# Substitutions in a minibinder against a group II intron maturase domain protein

The target is a bacterial group II intron maturase-specific domain-containing protein, possibly a single domain of it: MGTSGAPRVAKASFARLMYKLKPILRRGRGRSLLGTIQALTMILRGWRTYYALDDWKEIFERIDIHIRRHLRKLIWRAWKCPKTRERELRRRGLSSEQVWKSSVNGRGPWWNANASHTLKAFPNSVFWRMGLYSLLSKA

The starting binder has 90 residues: SAWVWDLGMGFMSDLFDLYAELNAAGEPSASEEFKERSDELKEGFKERVREEAAKRGPSEEEKMDEEHVLKFKRDLKEALQRHFARKLAQ

Folding the sequences together gives this model.
């Protein structure tokens, strides 16, 4: 494996990362949220050690953001019905108005994954405390 | 979805190849040429996505999954474009 800045080596390493992430980021069925985070962290931590943060920071940031959005989508999809969504959002401290609007808005998991109520219910720290590795971590 | 992911990988592979070509050539205009040609690659990618989406008649959830993957790929590709353009300008 070459160093960053070598175009063909960086291309192959980047492609390998994306191929490893693909099955995890496509699938939510049959895997727990914690199990998903554990699998992601293993891949990301192993891959990150070969790249300098300063040179690749923006790219790492975009991957981190997408991973968290995907995890929020998985959470939302796992809530099968409005009553479950209502209960879980209330438990996380959202107002009764936010809980109601969120439970009946008719939108899908991706829309809700980026919605303010979901970001409020599952801030980045939730995933960090569950062990999600960030590519922006300093070596 | 698998088809959107695969198209996005092809576009990103093209960006890496374009950078390698222009970096090896070493011309003073490499950064400007990269921006122009990478924008052309991006438009071609967008056209391919529209063509494939038209063939498939997607469900509402499938449309949302596709849009999410496209947004991620777009954001990541734009970051790669900026990264490579910056490297060529140095």
């Amino acid at each position: 494996m070459g160093t960053s800045g070598a175009p063909r080596v960086a291309k192959a390493s980047f492609a390998r990362l994306m191929y490893k992430l693909k099955p995890i980021l496509r699938r939510g069925r049959g895997r727990s949220l914690l199990g998903t985070i554990q699998a992601l962290t293993m891949i990301l931590r192993g891959w990150r050690t070969y790249y300098a943060l300063d040179d690749w920071k923006e790219i790492f940031e975009r991957i981190d953001i997408h991973i968290r959005r995907h995890l929020r989508k998985l959470i939302w999809r796992a809530w099968k019905c409005p009553k479950t969504r209502e209960r879980e959002l209330r438990r996380r401290g959202l107002s009764s108005e936010q809980v109601w609007k969120s439970s009946v808005n008719g939108r899908g998991p991706w829309w809700n994954a980026n919605a303010s109520h979901t970001l409020k219910a599952f801030p980045n720290s939730v995933f960090w405390r569950m062990g999600l590795y960030s590519l922006l971590s300093k070596a | 979805s698998a088809w959107v992911w695969d198209l996005g990988m092809g576009f990103m592979s093209d960006l890496f190849d374009l950078y390698a070509e222009l970096n090896a050539a070493g011309e003073p205009s490499a950064s400007e040429e990269f921006k122009e040609r990478s924008d052309e690659l991006k438009e071609g990618f967008k056209e391919r996505v529209r063509e494939e989406a038209a063939k498939r008649g997607p469900s509402e959830e499938e449309k949302m999954d596709e849009e999410h993957v496209l947004k991620f790929k777009r954001d990541l590709k734009e970051a790669l474009q900026r990264h490579f353009a910056r490297k060529l300008a140095q």

The site is largely helical. Binder helix 1 lies along the target from Pro7 to Leu25, covering Phe14 and Met18. Binder helix 3 shares this hydrophobic patch and spans target Asp55 to Arg69, while the preceding loop reaches target Trp110.

All structures and binding outcomes here are computed rather than measured. Each mutant is built on and compared with the incumbent, the best design so far. Substituted residues always belong to the binder, and their contact partners to the target.

(1) Tyr19 to Met and His83 to Asn replace a ring resting on target Pro7 and one that contacts Ile59 and hydrogen-bonds to the Asp55 backbone. The predicted effect on binding is a large reduction. No reliable pose emerges, so lost ring packing is only a possible explanation.

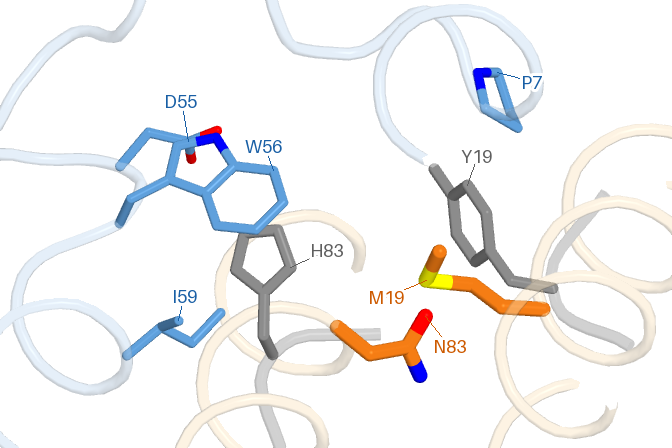
His83 to Asn and Tyr19 to Met are overlaid on the earlier pose near target Pro7 and Asp55, with old side chains gray, new ones orange and target residues blue. Throughout, dashed lines are the polar contacts of just the one model drawn; the text follows the consensus of the predictions, so the two can differ.

(2) His68 to Phe, Arg86 to Gln and Lys87 to Glu alter helix 3. His68 contacts target His66, Arg69 and Trp110, Arg86 has no regular partner, and Lys87 pairs with Asp55. Predicted recognition is poorer than in the incumbent. The pose is uncertain, though Glu87 may repel Asp55.

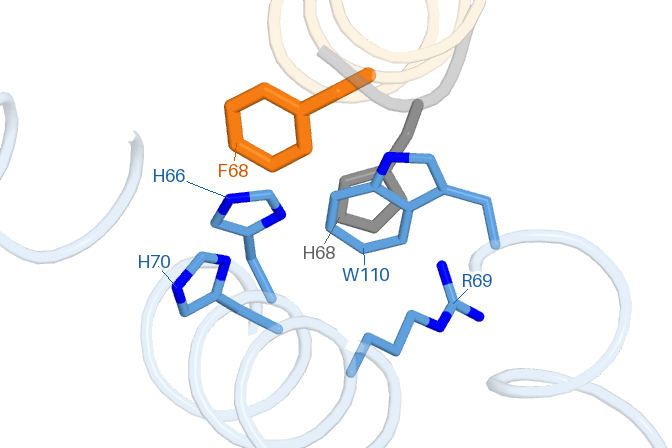
His68 to Phe is overlaid on the earlier pose near target His66, Arg69 and Trp110.

(3) Gly10 to Glu and His68 to Glu put acids at a position without lasting contacts and at the one facing target His66, Arg69 and Trp110. Computed affinity declines sharply. Without a dependable pose, neither substitution can be singled out.

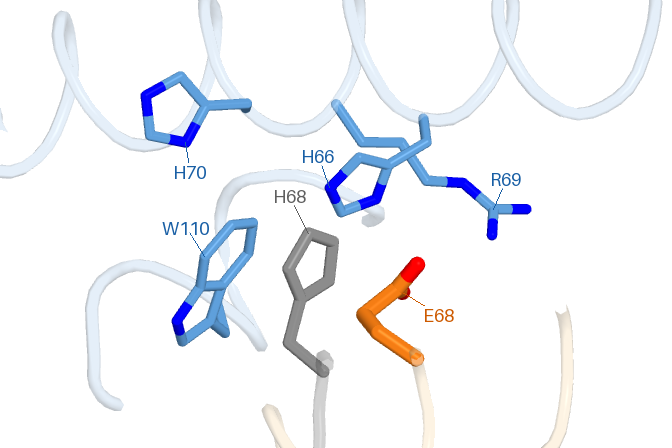
His68 to Glu is overlaid on the earlier pose near target His66, Arg69 and His70.

(4) Lys73 to Phe replaces a residue grazing target Met18, and His83 to Arg one contacting Asp55 and Ile59. The pair is expected to improve binding greatly, and this mutant becomes the incumbent. Arg83 keeps the backbone hydrogen bond to Asp55, adds a salt bridge to it, and lies against Trp56 and Glu58. Phe73 has no stable contact in this model. The new charge pair may help, as may removing a charge near hydrophobic Met18.

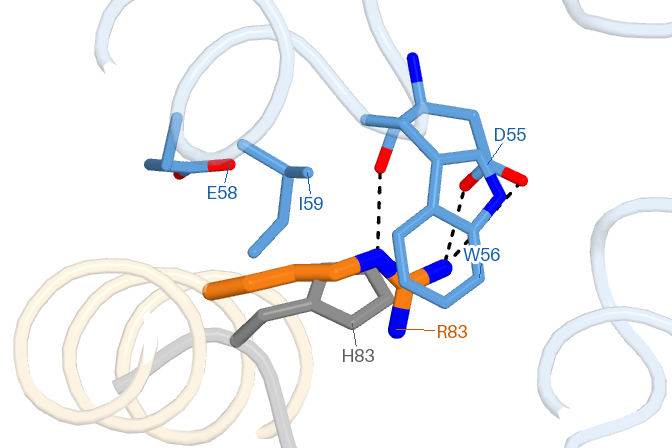
His83 to Arg is shown with target Asp55, Trp56, Glu58 and Ile59.

(5) Met64 to Asp and His68 to Glu change two residues resting on target Trp110, while Arg83 to His reverts the residue paired with Asp55. The combination helps predicted binding and is carried forward. Asp64 hydrogen-bonds to the Trp110 backbone, and His83 to that of Asp55. Glu68 forms salt bridges with target Arg26 and Lys73 and a hydrogen bond with His70. An acid appears to suit these basic surroundings, suggesting that mutant 3 suffers from Glu10 or its different background. Arg83 is evidently dispensable here.

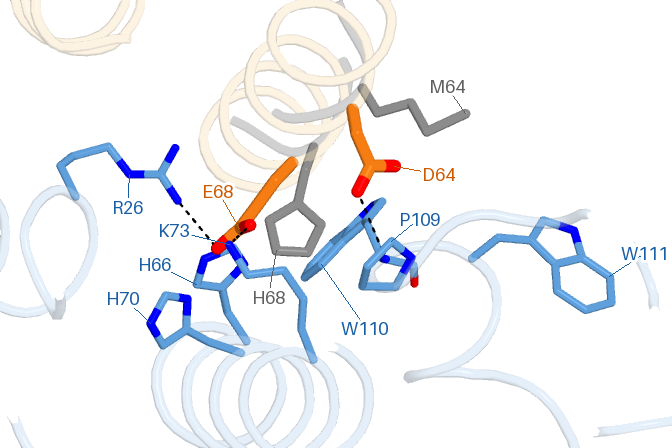
His68 to Glu and Met64 to Asp are shown with target Arg26, His70, Lys73 and Trp110.

(6) Asp17 to Phe replaces the salt-bridge partner of target Lys11, and Phe72 to His a ring lying among Met18, Ile63 and His66. The modelled effect is a large reduction in binding. No pose is trustworthy, but a lost charge pair and added polarity on a hydrophobic patch could both contribute.

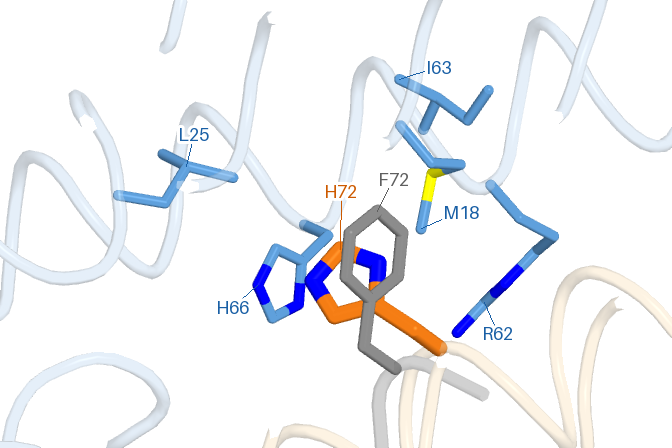
Phe72 to His is overlaid on the earlier pose near target Met18, Ile63 and His66.

(7) Met12 to Gln and Ala79 to Leu change residues that contact, respectively, target Phe14 and Met18, and Glu58, Ile59 and Arg62. Predicted recognition is much poorer than in the incumbent. Gln12 only skims its neighbours, Leu79 keeps just Ile59, and binder Ser13 loses its hydrogen bond to target Lys11. The amide probably suits the nonpolar surface poorly, and leucine may crowd the helices.

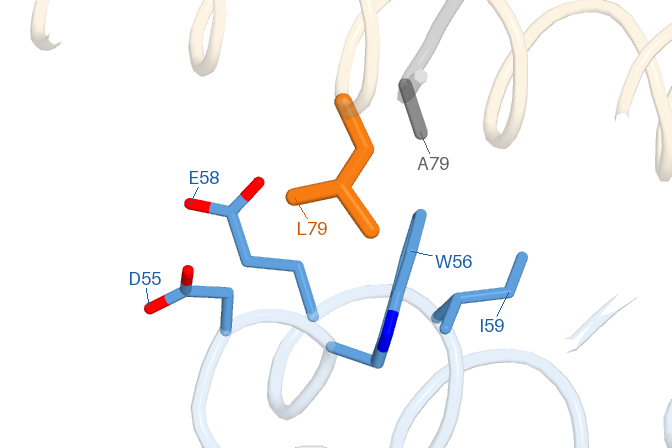
Ala79 to Leu is shown near target Glu58 and Ile59, with the old binder overlaid on the new pose.

(8) Asp64 to Thr and Lys87 to Tyr replace residues bonded to the target's Trp110 backbone and Asp55 side chain. Computed affinity holds roughly steady, and the incumbent stays. Both new residues make only glancing contact, which suggests that neither original interaction is essential in this background.

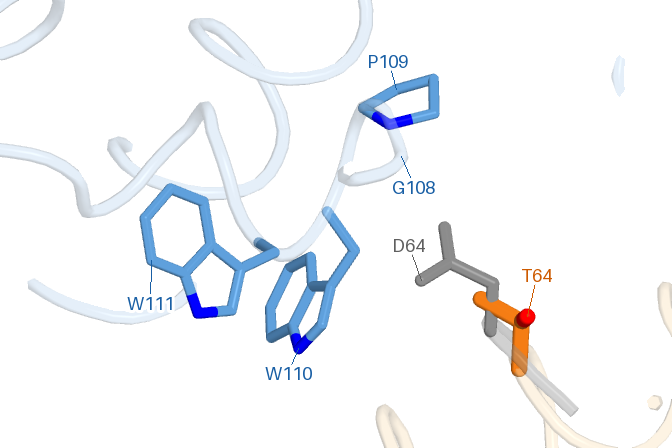
Asp64 to Thr is shown with target Pro109, Trp110 and Trp111.

(9) Ser1 to Ala and Glu67 to Asp, at marginal contacts with target Arg26 and Trp110, accompany Phe72 to Asn at the Met18, Ile63 and His66 patch. The set is expected to weaken binding greatly. The pose is unresolved, but as in mutant 6, a polar residue at position 72 is a plausible cause.

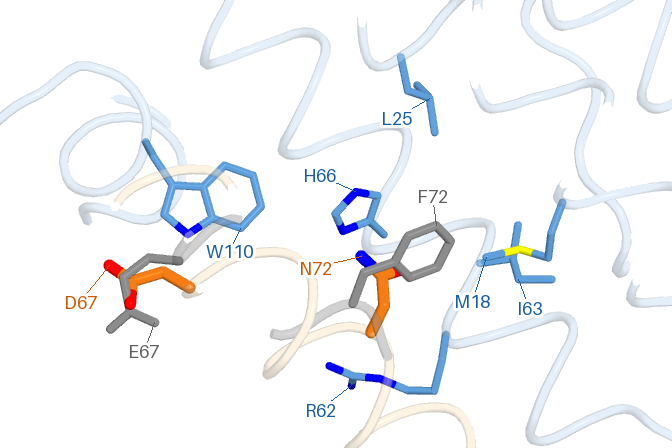
Phe72 to Asn and Glu67 to Asp are overlaid on the earlier pose near target Met18, Ile63 and Trp110.

(10) Trp5 to Met replaces a ring spanning target Met18, Leu21, Lys22, Leu25 and Arg26, and Phe72 to Thr replaces its fellow contact on Met18. Together they hurt predicted binding severely. No reliable pose results, though both smaller side chains would presumably bury less hydrophobic surface.

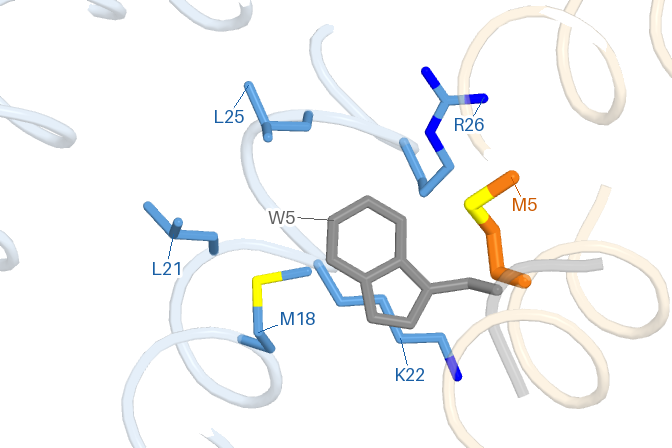
Trp5 to Met is overlaid on the earlier pose near target Met18, Lys22 and Leu25.

(11) Asp64 to Glu lengthens the acid bonded to the target's Trp110 backbone, and Leu80 to Ile reshapes a contact with Trp56 and Ile59. The computed effect on binding is a large reduction. Glu64 loses the hydrogen bond, Ile80 keeps only Trp56, and the pose shifts, parting binder Trp5 from target Met18, Leu25 and Arg26. Since mutant 8 tolerates losing that bond, the longer acid or isoleucine's branch near the backbone is a likelier cause.

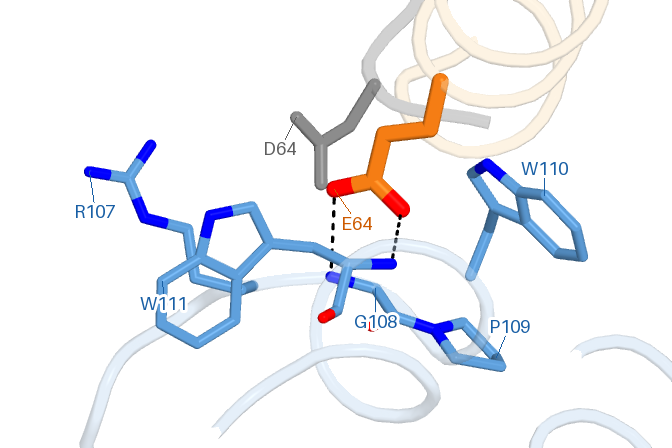
Asp64 to Glu is shown near target Pro109 and Trp110, with the old binder overlaid on the new pose.

(12) This mutant combines Tyr19 to Arg, Leu76 to Met and Arg82 to Lys. Tyr19 contacts target Pro7 and Trp56, Leu76 contacts Met18, and Arg82 sits near the like charge of Arg62. Predicted recognition is about equal to that of the incumbent, which is retained. Arg19 keeps Trp56, Met76 moves to Ile59 and Ile63, and Lys82 meets Glu58, so gains may offset losses.

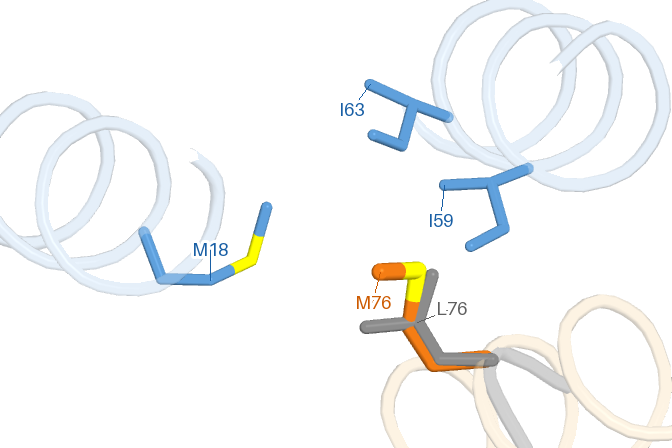
Leu76 to Met is shown with target Met18, Ile59 and Ile63.

(13) Asp64 to Phe and Lys71 to Asp change two residues on target Trp110, with the lysine also near positively charged Arg62. Predicted affinity improves, and this mutant becomes the incumbent. Phe64 settles on a different surface, target Lys22, Leu25 and Arg26, while binder Lys63 gains a backbone hydrogen bond with target Arg27. Asp71 forms a salt bridge with Arg69 and a hydrogen bond with Trp110. New loop packing and better charge matching probably outweigh the salt bridge lost between binder Glu68 and target Arg26.

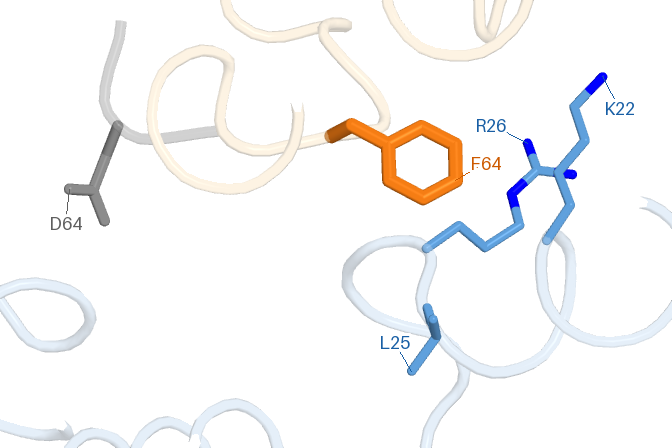
Asp64 to Phe is shown near target Lys22, Leu25 and Arg26, with the old binder overlaid on the new pose.

(14) Gly26 to Ala, Asp65 to Thr and Lys87 to Tyr come together. Gly26 brushes target Met1, Asp65 brushes Arg27 and Trp110, and Lys87 pairs with Asp55. The set is expected to weaken binding greatly. None of the new residues holds a contact, and helix 1 loses packing on target Ala15 and Leu25. Because mutant 8 tolerates Tyr87, altered loop geometry may be responsible, although the contacts do not settle this.

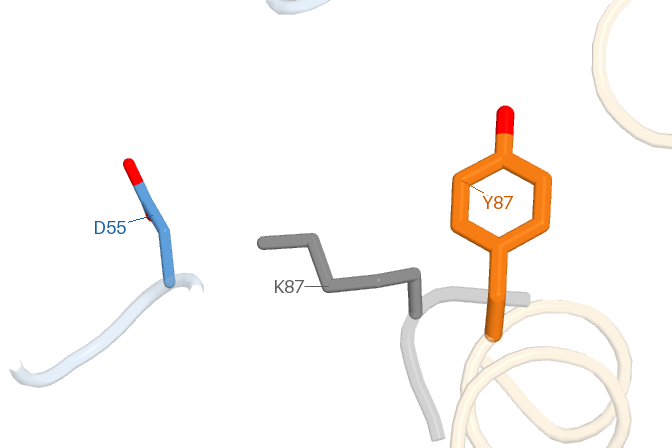
Lys87 to Tyr is shown with target Asp55.

(15) Phe16 to Tyr changes the ring on target Ala10, Lys11, Phe14 and Trp56, and Phe72 to Ile the one on Met18, Ile63 and His66. The pair neither helps nor hurts modelled binding appreciably and is not kept. Tyr16 preserves its contacts, and Ile72 retains Met18 and His66. Set against the His, Asn and Thr mutants, this suggests that position 72 needs hydrophobic bulk more than aromaticity.

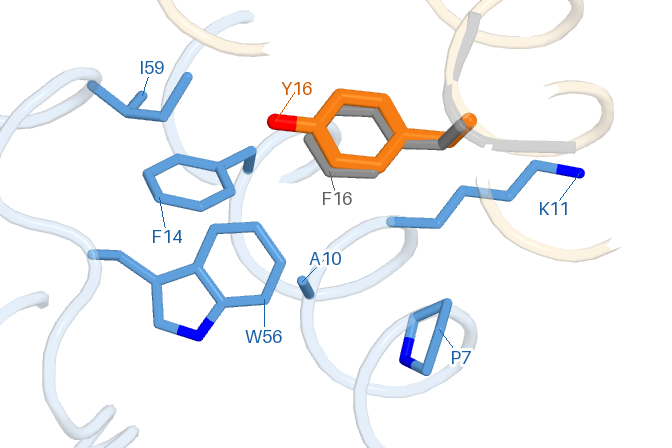
Phe16 to Tyr is shown with target Ala10, Lys11, Phe14 and Trp56.

(16) Ser13 to Trp replaces a hydrogen-bond partner of target Lys11, and Leu76 to Ile a contact with Met18 and Ile63. The predicted effect is about neutral, leaving the incumbent in place. Trp13 lies on Lys11 and Ala15, and Ile76 keeps Met18. Added packing may compensate for the missing hydrogen bond.

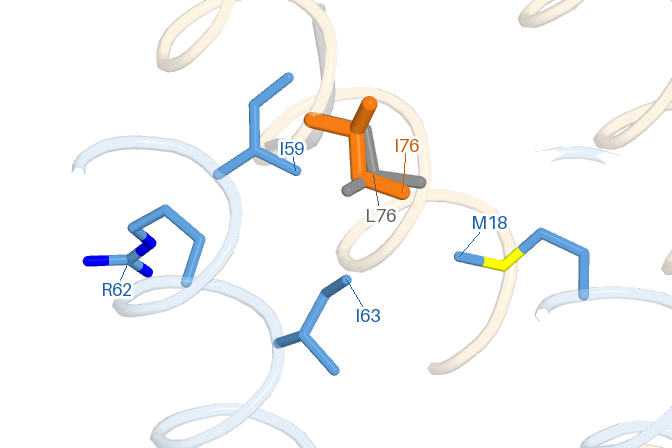
Leu76 to Ile is shown with target Met18, Ile59 and Ile63.

(17) Phe73 to Pro changes a residue that now rests on target Met18, and Arg86 to Met one that now forms salt bridges with Asp55 and Glu58. Computed recognition is far poorer than in the incumbent. Neither replacement maintains a contact, and binder Lys63 leaves target Arg26 and Arg27. Proline probably distorts helix 3, and methionine cannot pair with the acids.

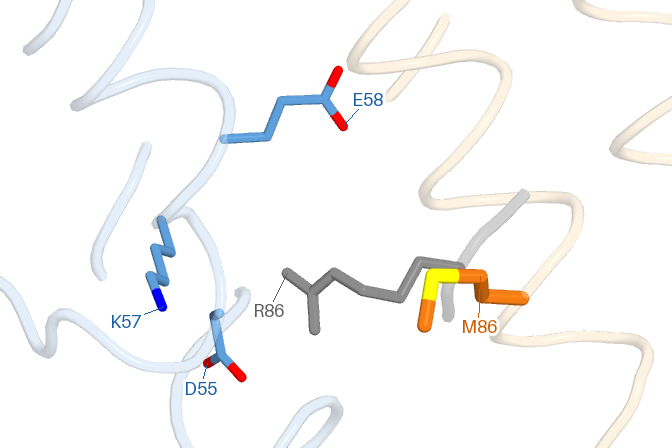
Arg86 to Met is shown with target Asp55, Lys57 and Glu58.

(18) Glu62 to His alters a faint contact with target Arg27, and Phe73 to Gln the packing on Met18. Predicted affinity declines steeply. Neither new residue engages the target, and binder Trp5 and Lys63 lose target Leu25 and Arg26, respectively. With mutants 4 and 17, this points to a role for Phe73, though no mutant isolates it.

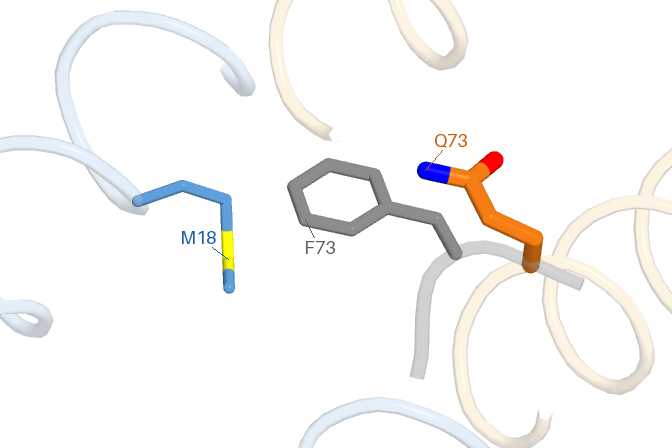
Phe73 to Gln is shown with target Met18.

(19) Ala79 to Leu enlarges the residue facing target Glu58, Ile59 and Arg62, while Arg82 to Ala shortens one that just reaches Glu58. The pair is expected to weaken binding. Leu79 keeps the same neighbours and Ala82 has none, but helix 1 loses contacts with target Ala15 and Trp56. As in mutant 7, bulk at position 79 may disturb the wider fit.

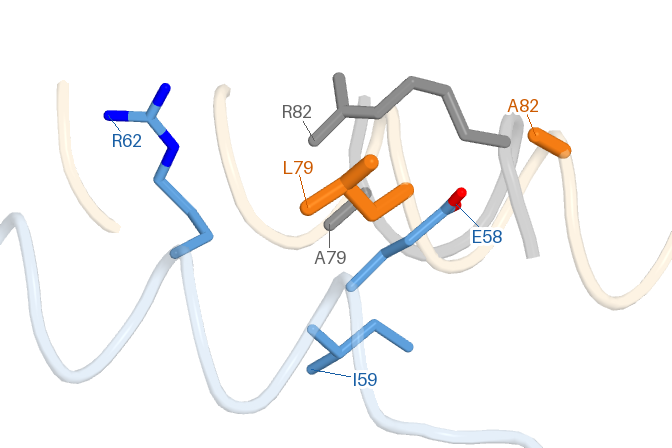
Ala79 to Leu and Arg82 to Ala are shown with target Glu58, Ile59 and Arg62.

The best design overall is mutant 13, which has a confidently modelled interface and is predicted to bind far better than the start. Its net substitutions are Met64 to Phe, His68 to Glu, Lys71 to Asp and Lys73 to Phe.

Its sequence is: SAWVWDLGMGFMSDLFDLYAELNAAGEPSASEEFKERSDELKEGFKERVREEAAKRGPSEEEKFDEEEVLDFFRDLKEALQRHFARKLAQ

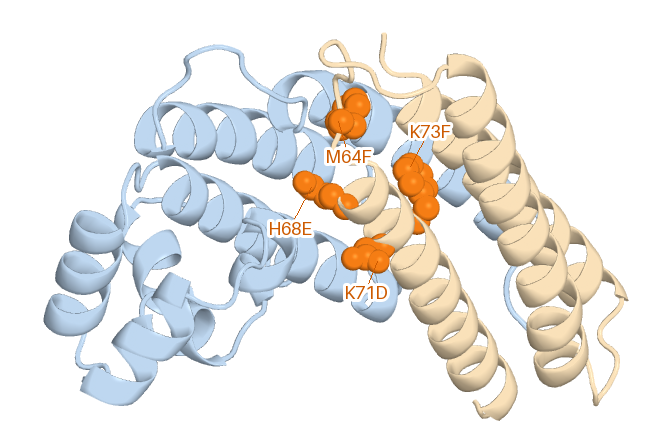
The final complex is shown with the target pale blue, the binder pale orange and side chains that differ from the start as orange spheres.

The predictions favor a hydrophobic face over target Phe14, Met18, Leu25, Ile59 and Ile63, supplied by binder Trp5, Met9, Met12, Phe16, Phe72, Phe73, Leu76 and Leu80 and extended by Phe64. Tyr16, Ile72, and Met or Ile at 76 appear tolerated. Around this face they favor complementary charges: acids at binder positions 68 and 71 for target Lys73 and Arg69, and Arg86 for target Asp55 and Glu58, with His or Arg at 83 bonding to the Asp55 backbone.

They disfavor polar residues at binder positions 12, 72 and 73, proline within helix 3, and extra bulk at 79. Even conservative substitutions can shift the modelled pose. Because every mutant combines substitutions, these position-specific preferences remain inferences.